Student: The target is a bacterial DUF4258 domain-containing protein, and the binder is a nanobody. What site are we looking at?

Target sequence: MKLIYRKHAIIRMFERGIRDEDIRWVLSSGEIISDYPNDSPYPSRLILGWVDKNPIHVLTAQAEDDQMIVITAYRPDSKLWESDFKRKRP

Starting binder: DVQLVESGGGLVQAGGSLRLSCAASGFTFSNDLMYWGRQAPGKGREWVSFIDDDGTRTAYASSVKGRFTISRDNAKNTLYLQMNNLKPEDTALYYCAKLTPYGKYYSEQSWGQGTQVTVSS

Computed backbone of the complex, before any changes:
């Protein structure tokens, strides 16, 4: 699996201390929690994973030739997400 | 052949400063995003600082923000890291790395062999 990144995703990963290894772990072991089939140029998905008991969200899309686009990544805020980090709070 | 060669490391007392350089060759340096990373013995790799292709956007890990400054000189194909107010926890092998354009995305990381920074207390 080849990862390709939006520039903004790289900047966010640096600012949040999210490593390439963390992204690969979330993409391989995480749970799809939202689906955006109408996103352009490719459908995208929000994936929840856990690194050392800390939640990480990765927004990703499948591109051609077995490439995965990392659109953004972040550490979800517990004030905005329910305790399972799968649903936003009302 | 892509080459990234780091220099400027050494032994320094806590509170001191060092300036690292990364000489690049074998690719169009001005097209690539660049970053510094570090690895302490027995620990995983940590991203330290990022700079975009024209040098107008930068980012820093929270542990170094305000102390370290990344810069680049595209005319000399060189990346720099100015490290001030060094702490023992900054002790690590420091390496430069690049991300190469792939359309509107970036891919492929190449890393230098690194330069050792040792900060004594």
């Amino acid at each position: 699996m080849k990862l390709i990144y939006r520039k903004h995703a790289i900047i966010r990963m640096f600012e949040r201390g999210i490593r390439d290894e963390d992204i690969r772990w979330v993409l391989s072991s995480g749970e799809i929690i939202s689906d955006y089939p109408n996103d352009s140029p490719y459908p995208s998905r929000l994936i929840l994973g856990w690194v050392d008991k800390n939640p990480i969200h990765v927004l990703t899309a499948q591109a051609e030739d077995d490439q995965m686009i990392v659109i953004t990544a972040y550490r979800p805020d517990s004030k905005l997400w329910e305790s399972d980090f799968k649903r936003k709070r009302p | 052949d892509v080459q990234l060669v780091e220099s400027g490391g050494g032994l320094v007392q806590a509170g001191g400063s060092l300036r690292l350089s990364c000489a690049a060759s074998g690719f169009t340096f001005s097209n690539d995003l660049m970053y510094w990373g570090r690895q302490a013995p027995g620990k995983g790799r940590e991203w330290v600082s990022f700079i975009d292709d024209d040098g107008t956007r930068t980012a820093y890990a929270s542990s170094v923000k305000g102390r370290f400054t990344i810069s680049r000189d595209n005319a000399k194909n060189t990346l720099y890291l100015q490290m001030n107010n060094l702490k023992p926890e900054d002790t690590a092998l420091y390496y430069c790395a690049k991300l190469t354009p792939y359309g509107k995305y970036y891919s492929e990381q190449s890393w230098g062999q690194g330069t050792q920074v040792t900060v004594s207390s």

Tutor: The site combines the target's helical Lys7, Ile10, Ile11, Met13 and Phe14 with its strand residues Ile4, Tyr5, Gln67 and Ile69. Numbering runs sequentially along each chain. All structures and outcomes here are computed rather than measured, with each effect resting on a prediction model's assessment of the interface.

Student: The first step is p.Tyr35Ile/p.Arg57His/p.Tyr102Leu, spanning the binder's three CDR loops. Tyr35 touches target Phe14, Arg57 touches target Ile11, and Tyr102 meets target Ile4 and hydrogen-bonds to target Gln67. Would you keep the variant or drop it?

Tutor: Drop it; predicted binding suffers. Ile35 loses target Phe14, while His57 and Leu102 only graze the target. The binder's Asp53 also loses its salt bridge to target Lys7. Any of these losses could contribute.

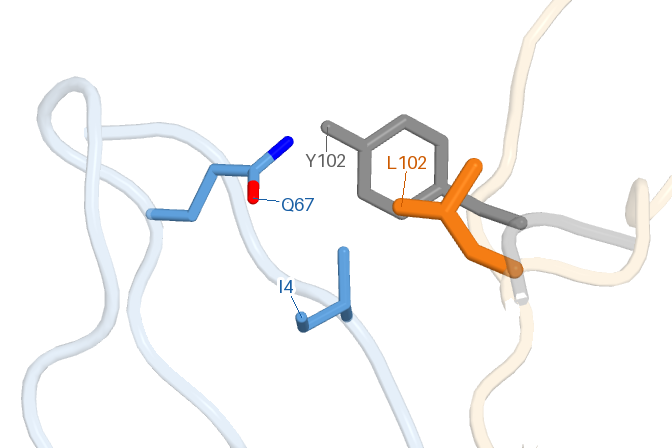
The binder's p.Tyr102Leu is shown beside target Ile4 and Gln67, with the old side chain gray, the new one orange and target residues blue. In every panel, a dashed line is a polar contact in that particular model; the discussion ignores those that don't recur across predictions.

Student: In CDR2, Phe50 covers target Ile10, Ile11 and Phe14; in CDR3, Tyr105 lies against target Ile4, Tyr5, Arg6 and Ile69. Where does p.Phe50Leu/p.Tyr105Ser land relative to the starting design?

Tutor: Far below it in predicted binding. The binder can no longer be placed reliably. Removing two broadly contacting rings probably sacrifices too much buried surface.

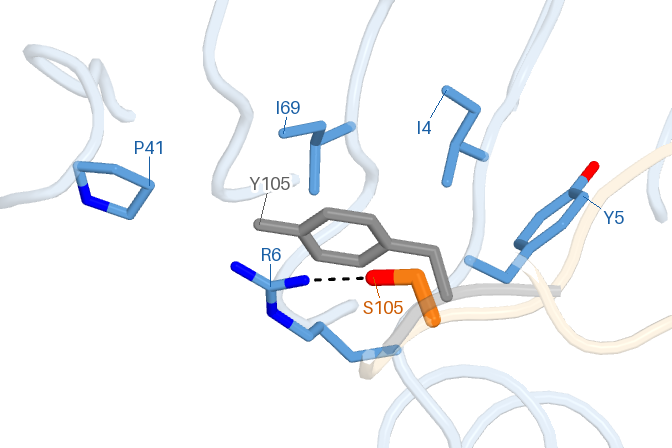
Target Ile4, Tyr5, Arg6 and Ile69 surround p.Tyr105Ser.

Student: Arg57 touches target Ile11. CDR3's Tyr106 touches target Lys7 and Ile10 and shares a backbone hydrogen bond with target Tyr5. Does p.Arg57Gly/p.Tyr106Ala give better affinity?

Tutor: No, much poorer predicted affinity, with no dependable binding arrangement. Alanine can still make backbone hydrogen bonds, so the missing ring is a plausible cause, although glycine may also loosen CDR2.

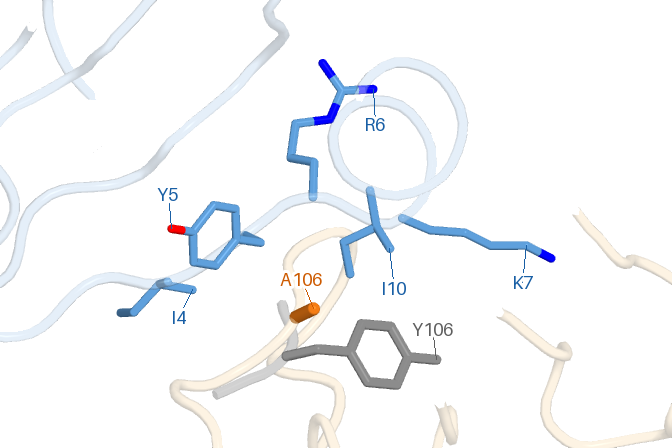
Here p.Tyr106Ala appears with target Tyr5, Lys7 and Ile10.

Student: CDR1's Leu33 rests against target Lys7, CDR2's Asp52 forms a salt bridge with that lysine, and Tyr105 covers the target's strands. Does p.Leu33Ile/p.Asp52Gln/p.Tyr105Phe help or hurt?

Tutor: It hurts predicted binding badly and leaves the binder's placement uncertain. Losing the charge facing target Lys7 may matter, but so may the altered branching or missing hydroxyl.

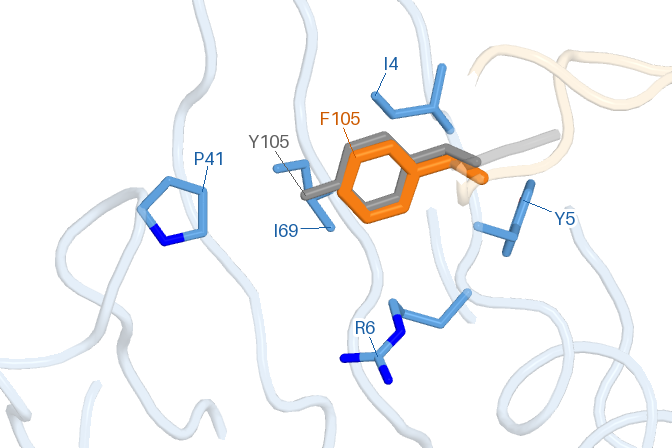
This view shows p.Tyr105Phe among target Ile4, Tyr5, Arg6 and Ile69.

Student: Leu33 and Asp53 both meet target Lys7, while Tyr102 meets target Ile4 and Gln67. Is p.Leu33Glu/p.Asp53Glu/p.Tyr102Ser an upgrade?

Tutor: No, a large predicted downgrade, without a trustworthy structure. One possibility is that burying glutamate in leucine's place costs more than a nearby lysine can repay.

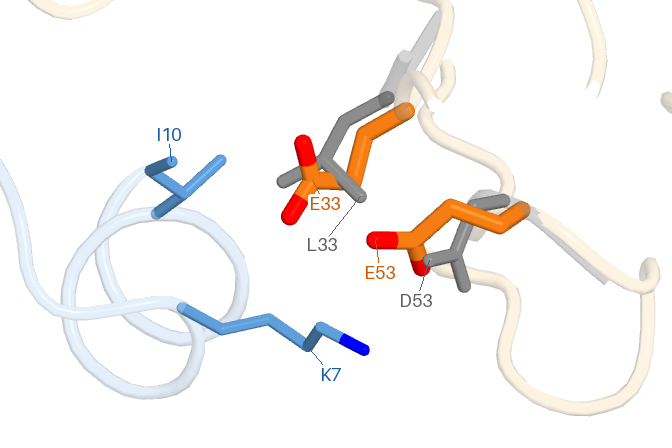
Overlaid on the earlier design's pose, p.Leu33Glu/p.Asp53Glu appears beside target Lys7 and Ile10.

Student: In CDR3, Ser107 touches target Ile4, and Glu108 just brushes target Lys2. Would you keep p.Ser107Arg/p.Glu108Met or drop it?

Tutor: Keep it; predicted binding improves, making this the best design so far. Arg107 still touches target Ile4, and Met108 settles against target Tyr5 and Asp20. A flexible, uncharged chain probably suits that ring and acid better than glutamate, though either substitution could contribute.

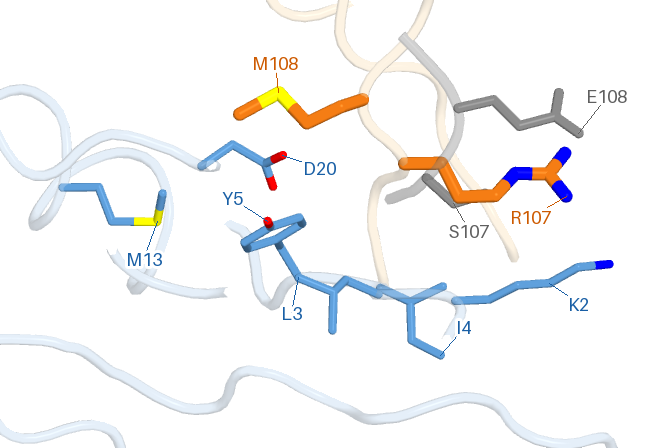
The pair p.Ser107Arg/p.Glu108Met is drawn with target Lys2, Ile4, Tyr5 and Asp20.

Student: CDR1's Asn31 has no stable target contact, and CDR3's Leu99 touches target Ile10. Where does p.Asn31Arg/p.Leu99Phe land relative to the best design so far?

Tutor: Above it in predicted binding, so both substitutions carry forward. Phe99 reaches target Tyr5, Ile10 and Phe14, while Arg31 finds no steady partner. The larger ring plausibly fills hydrophobic space, though its effect isn't isolated.

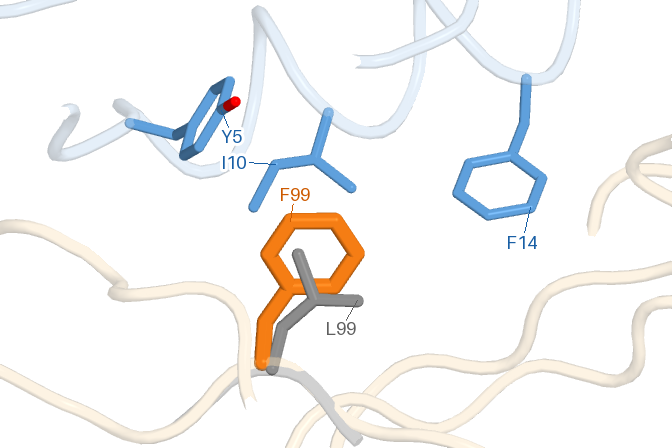
Target Tyr5, Ile10 and Phe14 frame p.Leu99Phe.

Student: Tyr105 covers the target's strands, and Tyr106 meets target Tyr5, Lys7 and Ile10. Does p.Tyr105Met/p.Tyr106Val give better affinity than the best design so far?

Tutor: No, far poorer predicted affinity. Met105 keeps the same neighbors, and Val106 keeps the backbone bond but loses target Ile10. Touching similar residues apparently cannot replace the broad, flat fit of the rings.

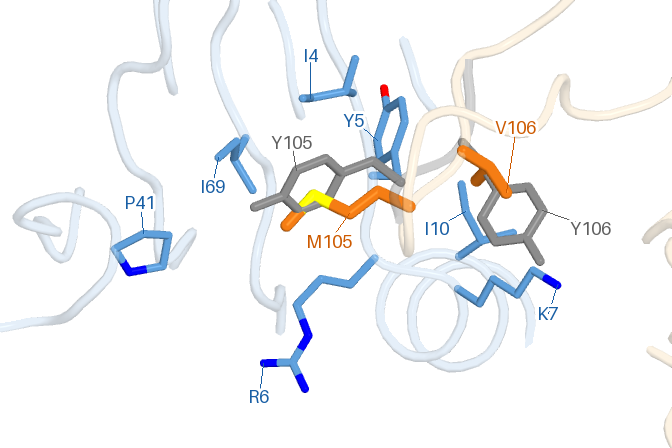
Here p.Tyr105Met/p.Tyr106Val sits among target Ile4, Tyr5, Arg6, Lys7, Ile10 and Ile69.

Student: Phe50 and Phe99 share target Ile10 and Phe14, and also touch target Ile11 and Tyr5, respectively. Does p.Phe50Met/p.Phe99Ser help or hurt?

Tutor: It hurts modelled binding. Met50 loses target Ile10, and Ser99 only skims it. Although the binder's Tyr35 now reaches that isoleucine, the hydrophobic center is probably less well filled.

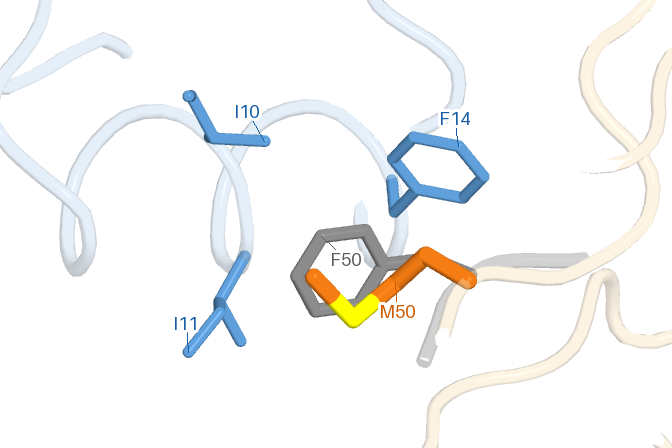
The substitution p.Phe50Met faces target Ile10, Ile11 and Phe14.

Student: Tyr106 has its backbone bond and touches target Lys7 and Ile10; Met108 currently rests against target Asp20. Is p.Tyr106Trp/p.Met108Leu an upgrade?

Tutor: No, a predicted downgrade. Both replacements keep the same partners, so the contacts don't explain it.

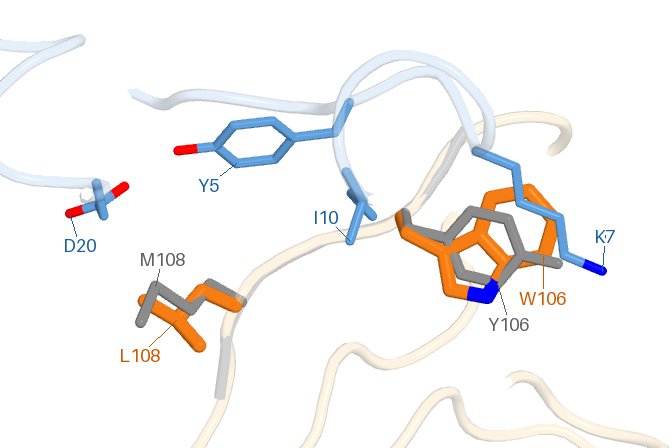
Target Tyr5, Lys7, Ile10 and Asp20 accompany p.Tyr106Trp/p.Met108Leu.

Student: Tyr102 meets target Ile4 and Gln67, and Met108 meets target Asp20. Would you keep p.Tyr102Leu/p.Met108Val or drop it?

Tutor: Drop it; binding is expected to suffer. Both new side chains make only glancing contact, and a new salt bridge from binder Arg45 to target Glu21 doesn't compensate. Valine may lack the reach needed at 108.

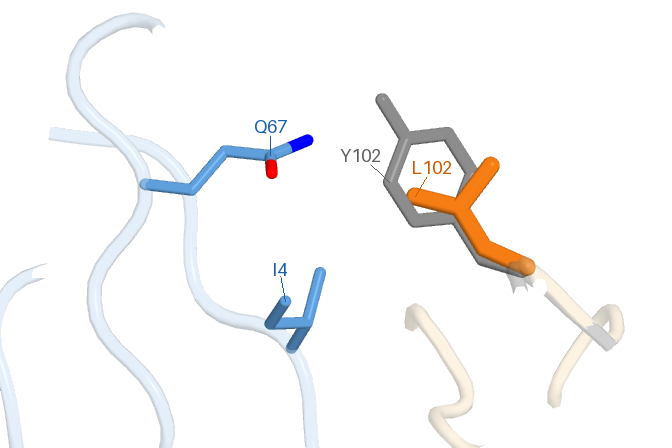
This close-up places p.Tyr102Leu beside target Ile4 and Gln67.

Student: In CDR2, Arg57 touches target Ile11 and Ala59 touches target Phe14. Where does p.Arg57Trp/p.Ala59Thr land?

Tutor: On par in predicted binding, so it isn't adopted. Trp57 spans target Ile11 and Glu15, while Thr59 scarcely meets target Phe14. A gain and a loss may cancel, or neither may matter much.

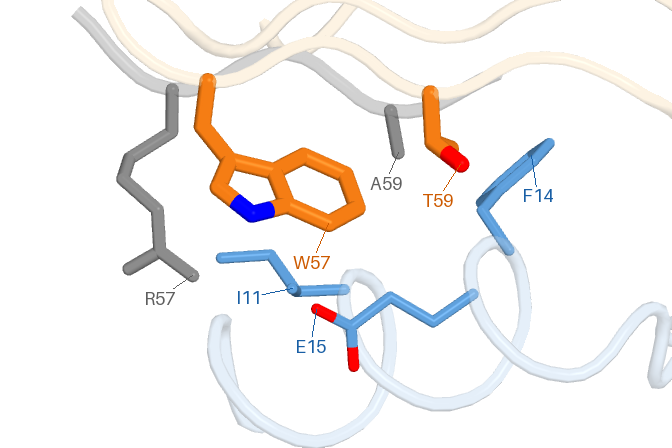
The pair p.Arg57Trp/p.Ala59Thr appears with target Ile11, Phe14 and Glu15.

Student: Phe99 touches target Tyr5, Ile10 and Phe14, while Tyr105 and Tyr106 span the target's strands and helix. Does p.Phe99His/p.Tyr105Phe/p.Tyr106Gly give better affinity?

Tutor: No, much poorer computed affinity, and no convincing complex emerges. Glycine removes a ring and frees the backbone, while histidine adds polarity at a hydrophobic patch. Both could hurt, as could the lost hydroxyl at 105.

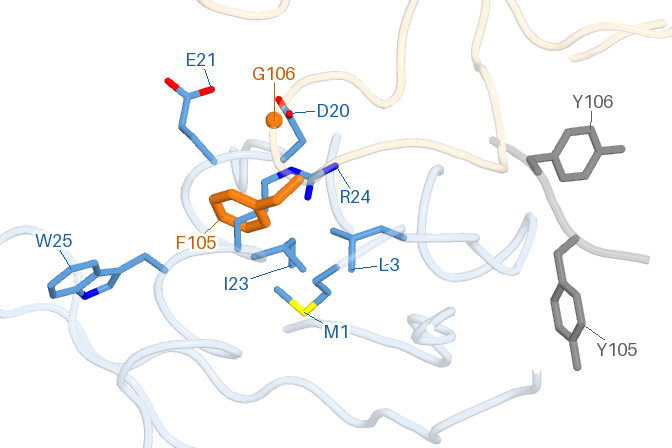
Laid onto the earlier design's pose, p.Tyr105Phe/p.Tyr106Gly is shown with target residues including Leu3, Asp20, Glu21 and Arg24.

Student: Tyr102 touches target Ile4 and hydrogen-bonds to target Gln67; nearby Lys104 has no steady partner. Does p.Tyr102Val/p.Lys104Glu help or hurt?

Tutor: Neither; predicted binding holds, and the best design so far stands. Neither new residue contacts the target consistently, which suggests that Tyr102 is dispensable despite its hydrogen bond.

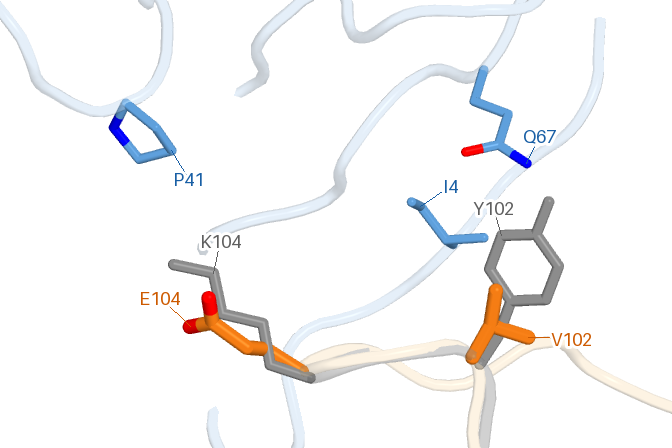
Target Ile4, Pro41 and Gln67 are drawn with p.Tyr102Val/p.Lys104Glu.

Student: Asp53 forms a salt bridge with target Lys7, Tyr102 meets target Ile4 and Gln67, and Arg107 now just grazes target Leu3. Is p.Asp53Gln/p.Tyr102Leu/p.Arg107Gly an upgrade?

Tutor: No, a predicted downgrade. Gln53 offers the lysine a neutral hydrogen bond, while Leu102 and Gly107 hardly touch the target. Weaker charge attraction or a floppier CDR3 could be responsible.

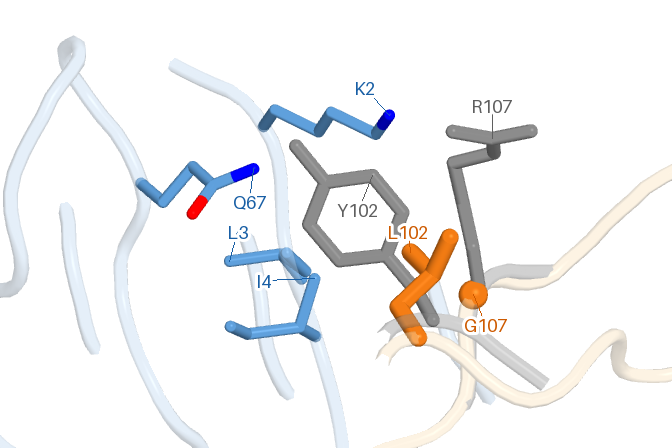
Here p.Tyr102Leu/p.Arg107Gly appears beside target Lys2, Leu3, Ile4 and Gln67.

Student: Arg57 leans on target Ile11, and Lys104 lacks a stable contact. Would you keep p.Arg57Met/p.Lys104Tyr or drop it?

Tutor: Either way; predicted binding hardly shifts, and it isn't carried forward. Met57 still touches target Ile11, and Tyr104 finds no lasting partner. Neither position seems to need a positive charge.

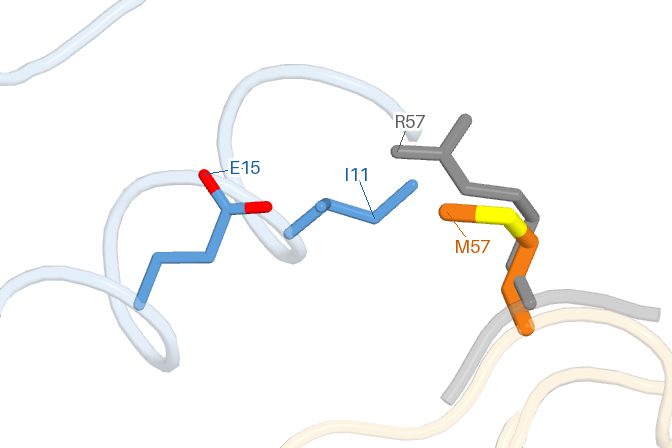
The substitution p.Arg57Met is shown near target Ile11 and Glu15.

Student: Arg57 touches target Ile11, Tyr102 meets target Ile4 and Gln67, and CDR3's Gln109 has no steady contact. Where does p.Arg57Gln/p.Tyr102Val/p.Gln109Asp land?

Tutor: Above the best design so far in predicted binding, and it takes that place. Gln57 retains target Ile11, Val102 makes only light contact, and Asp109 has no stable partner. Binder Asp53 even loses its salt bridge, and Phe99 loses target Phe14, so the contacts don't explain the gain.

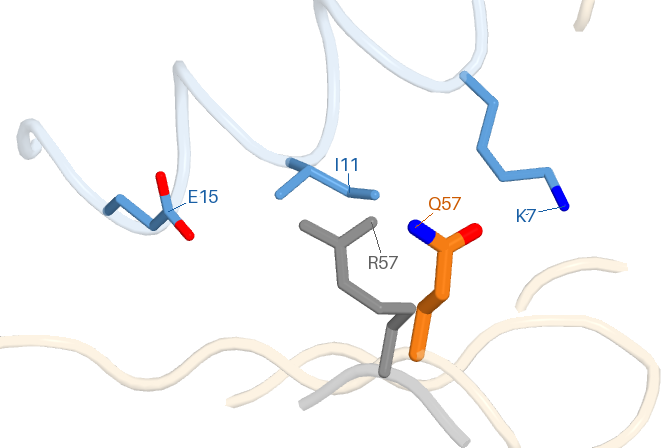
Target Lys7, Ile11 and Glu15 are shown around p.Arg57Gln.

Student: In this design, Tyr106 meets target Tyr5, Lys7 and Ile10, and Met108 lies against target Tyr5 and Asp20. Does p.Tyr106Trp/p.Met108Ala give better affinity?

Tutor: No, poorer predicted affinity. Trp106 preserves the tyrosine's contacts, but Ala108 loses methionine's. The binder's framework Trp47 also lets go of target Ile18, although it gains target Asp20 and Asp53 regains its salt bridge. Alanine is probably too short, but tryptophan features in an earlier losing step and may share the blame.

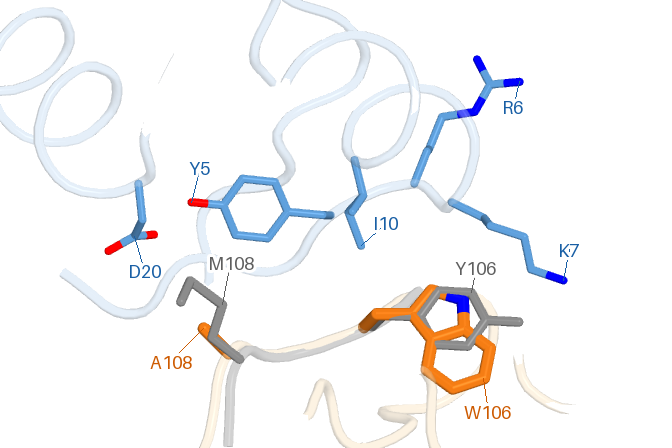
This view shows p.Tyr106Trp/p.Met108Ala with target Tyr5, Lys7, Ile10 and Asp20.

Student: Tyr35 touches target Phe14, and Met108 touches target Tyr5 and Asp20. Does p.Tyr35Glu/p.Met108Asp help or hurt?

Tutor: It hurts predicted binding greatly. Glu35 stays against target Phe14, Asp108 has no steady contact, and binder Trp47 loses target Ile18. A charge against a hydrophobic ring is probably costly, and target Asp20 may repel the new aspartate.

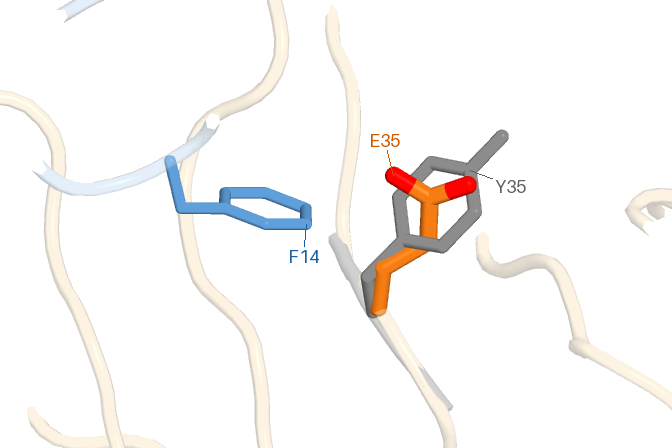
The substitution p.Tyr35Glu is drawn beside target Phe14.

Student: Which design comes out best overall?

Tutor: The one carrying p.Asn31Arg/p.Arg57Gln/p.Leu99Phe/p.Tyr102Val/p.Ser107Arg/p.Glu108Met/p.Gln109Asp. Its interface is confidently modelled, and its predicted binding is far better than the starting design's.

Final binder: DVQLVESGGGLVQAGGSLRLSCAASGFTFSRDLMYWGRQAPGKGREWVSFIDDDGTQTAYASSVKGRFTISRDNAKNTLYLQMNNLKPEDTALYYCAKFTPVGKYYRMDSWGQGTQVTVSS

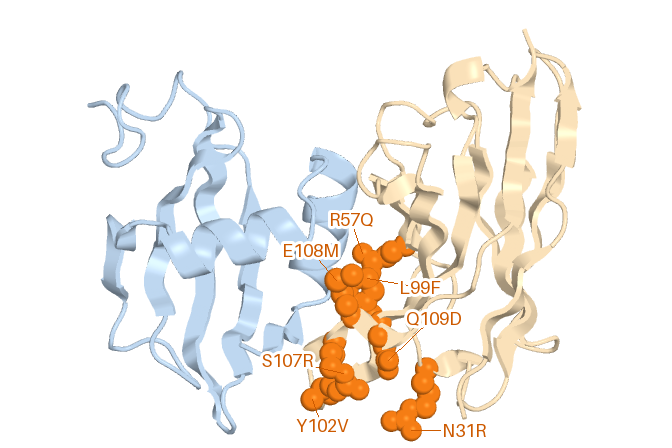
The whole final complex shows the target in pale blue and the binder in pale orange, with side chains that differ from the start as orange spheres.

Student: So what does this target want from a binder?

Tutor: The predictions favor aromatic cover for the target's hydrophobic helix face, from Ile10 to Phe14, supplied by binder Tyr35, Trp47, Phe50 and Phe99. They favor Tyr105 across the target's strands and Tyr106 against its helix, with a backbone bond to target Tyr5. Binder Leu33 and Asp52 give target Lys7 a nonpolar neighbor and an opposite charge, while the long, uncharged Met108 reaches target Tyr5 and Asp20.

Binder positions 57 and 104 appear tolerant, and 102 accepts valine, although every variant with leucine there ranks lower. The predictions discourage shrinking the central rings, putting tryptophan at 106, shortening Met108, or placing acids at 33, 35 or 108. Because the substitutions all come in groups, each preference for a single position remains an inference.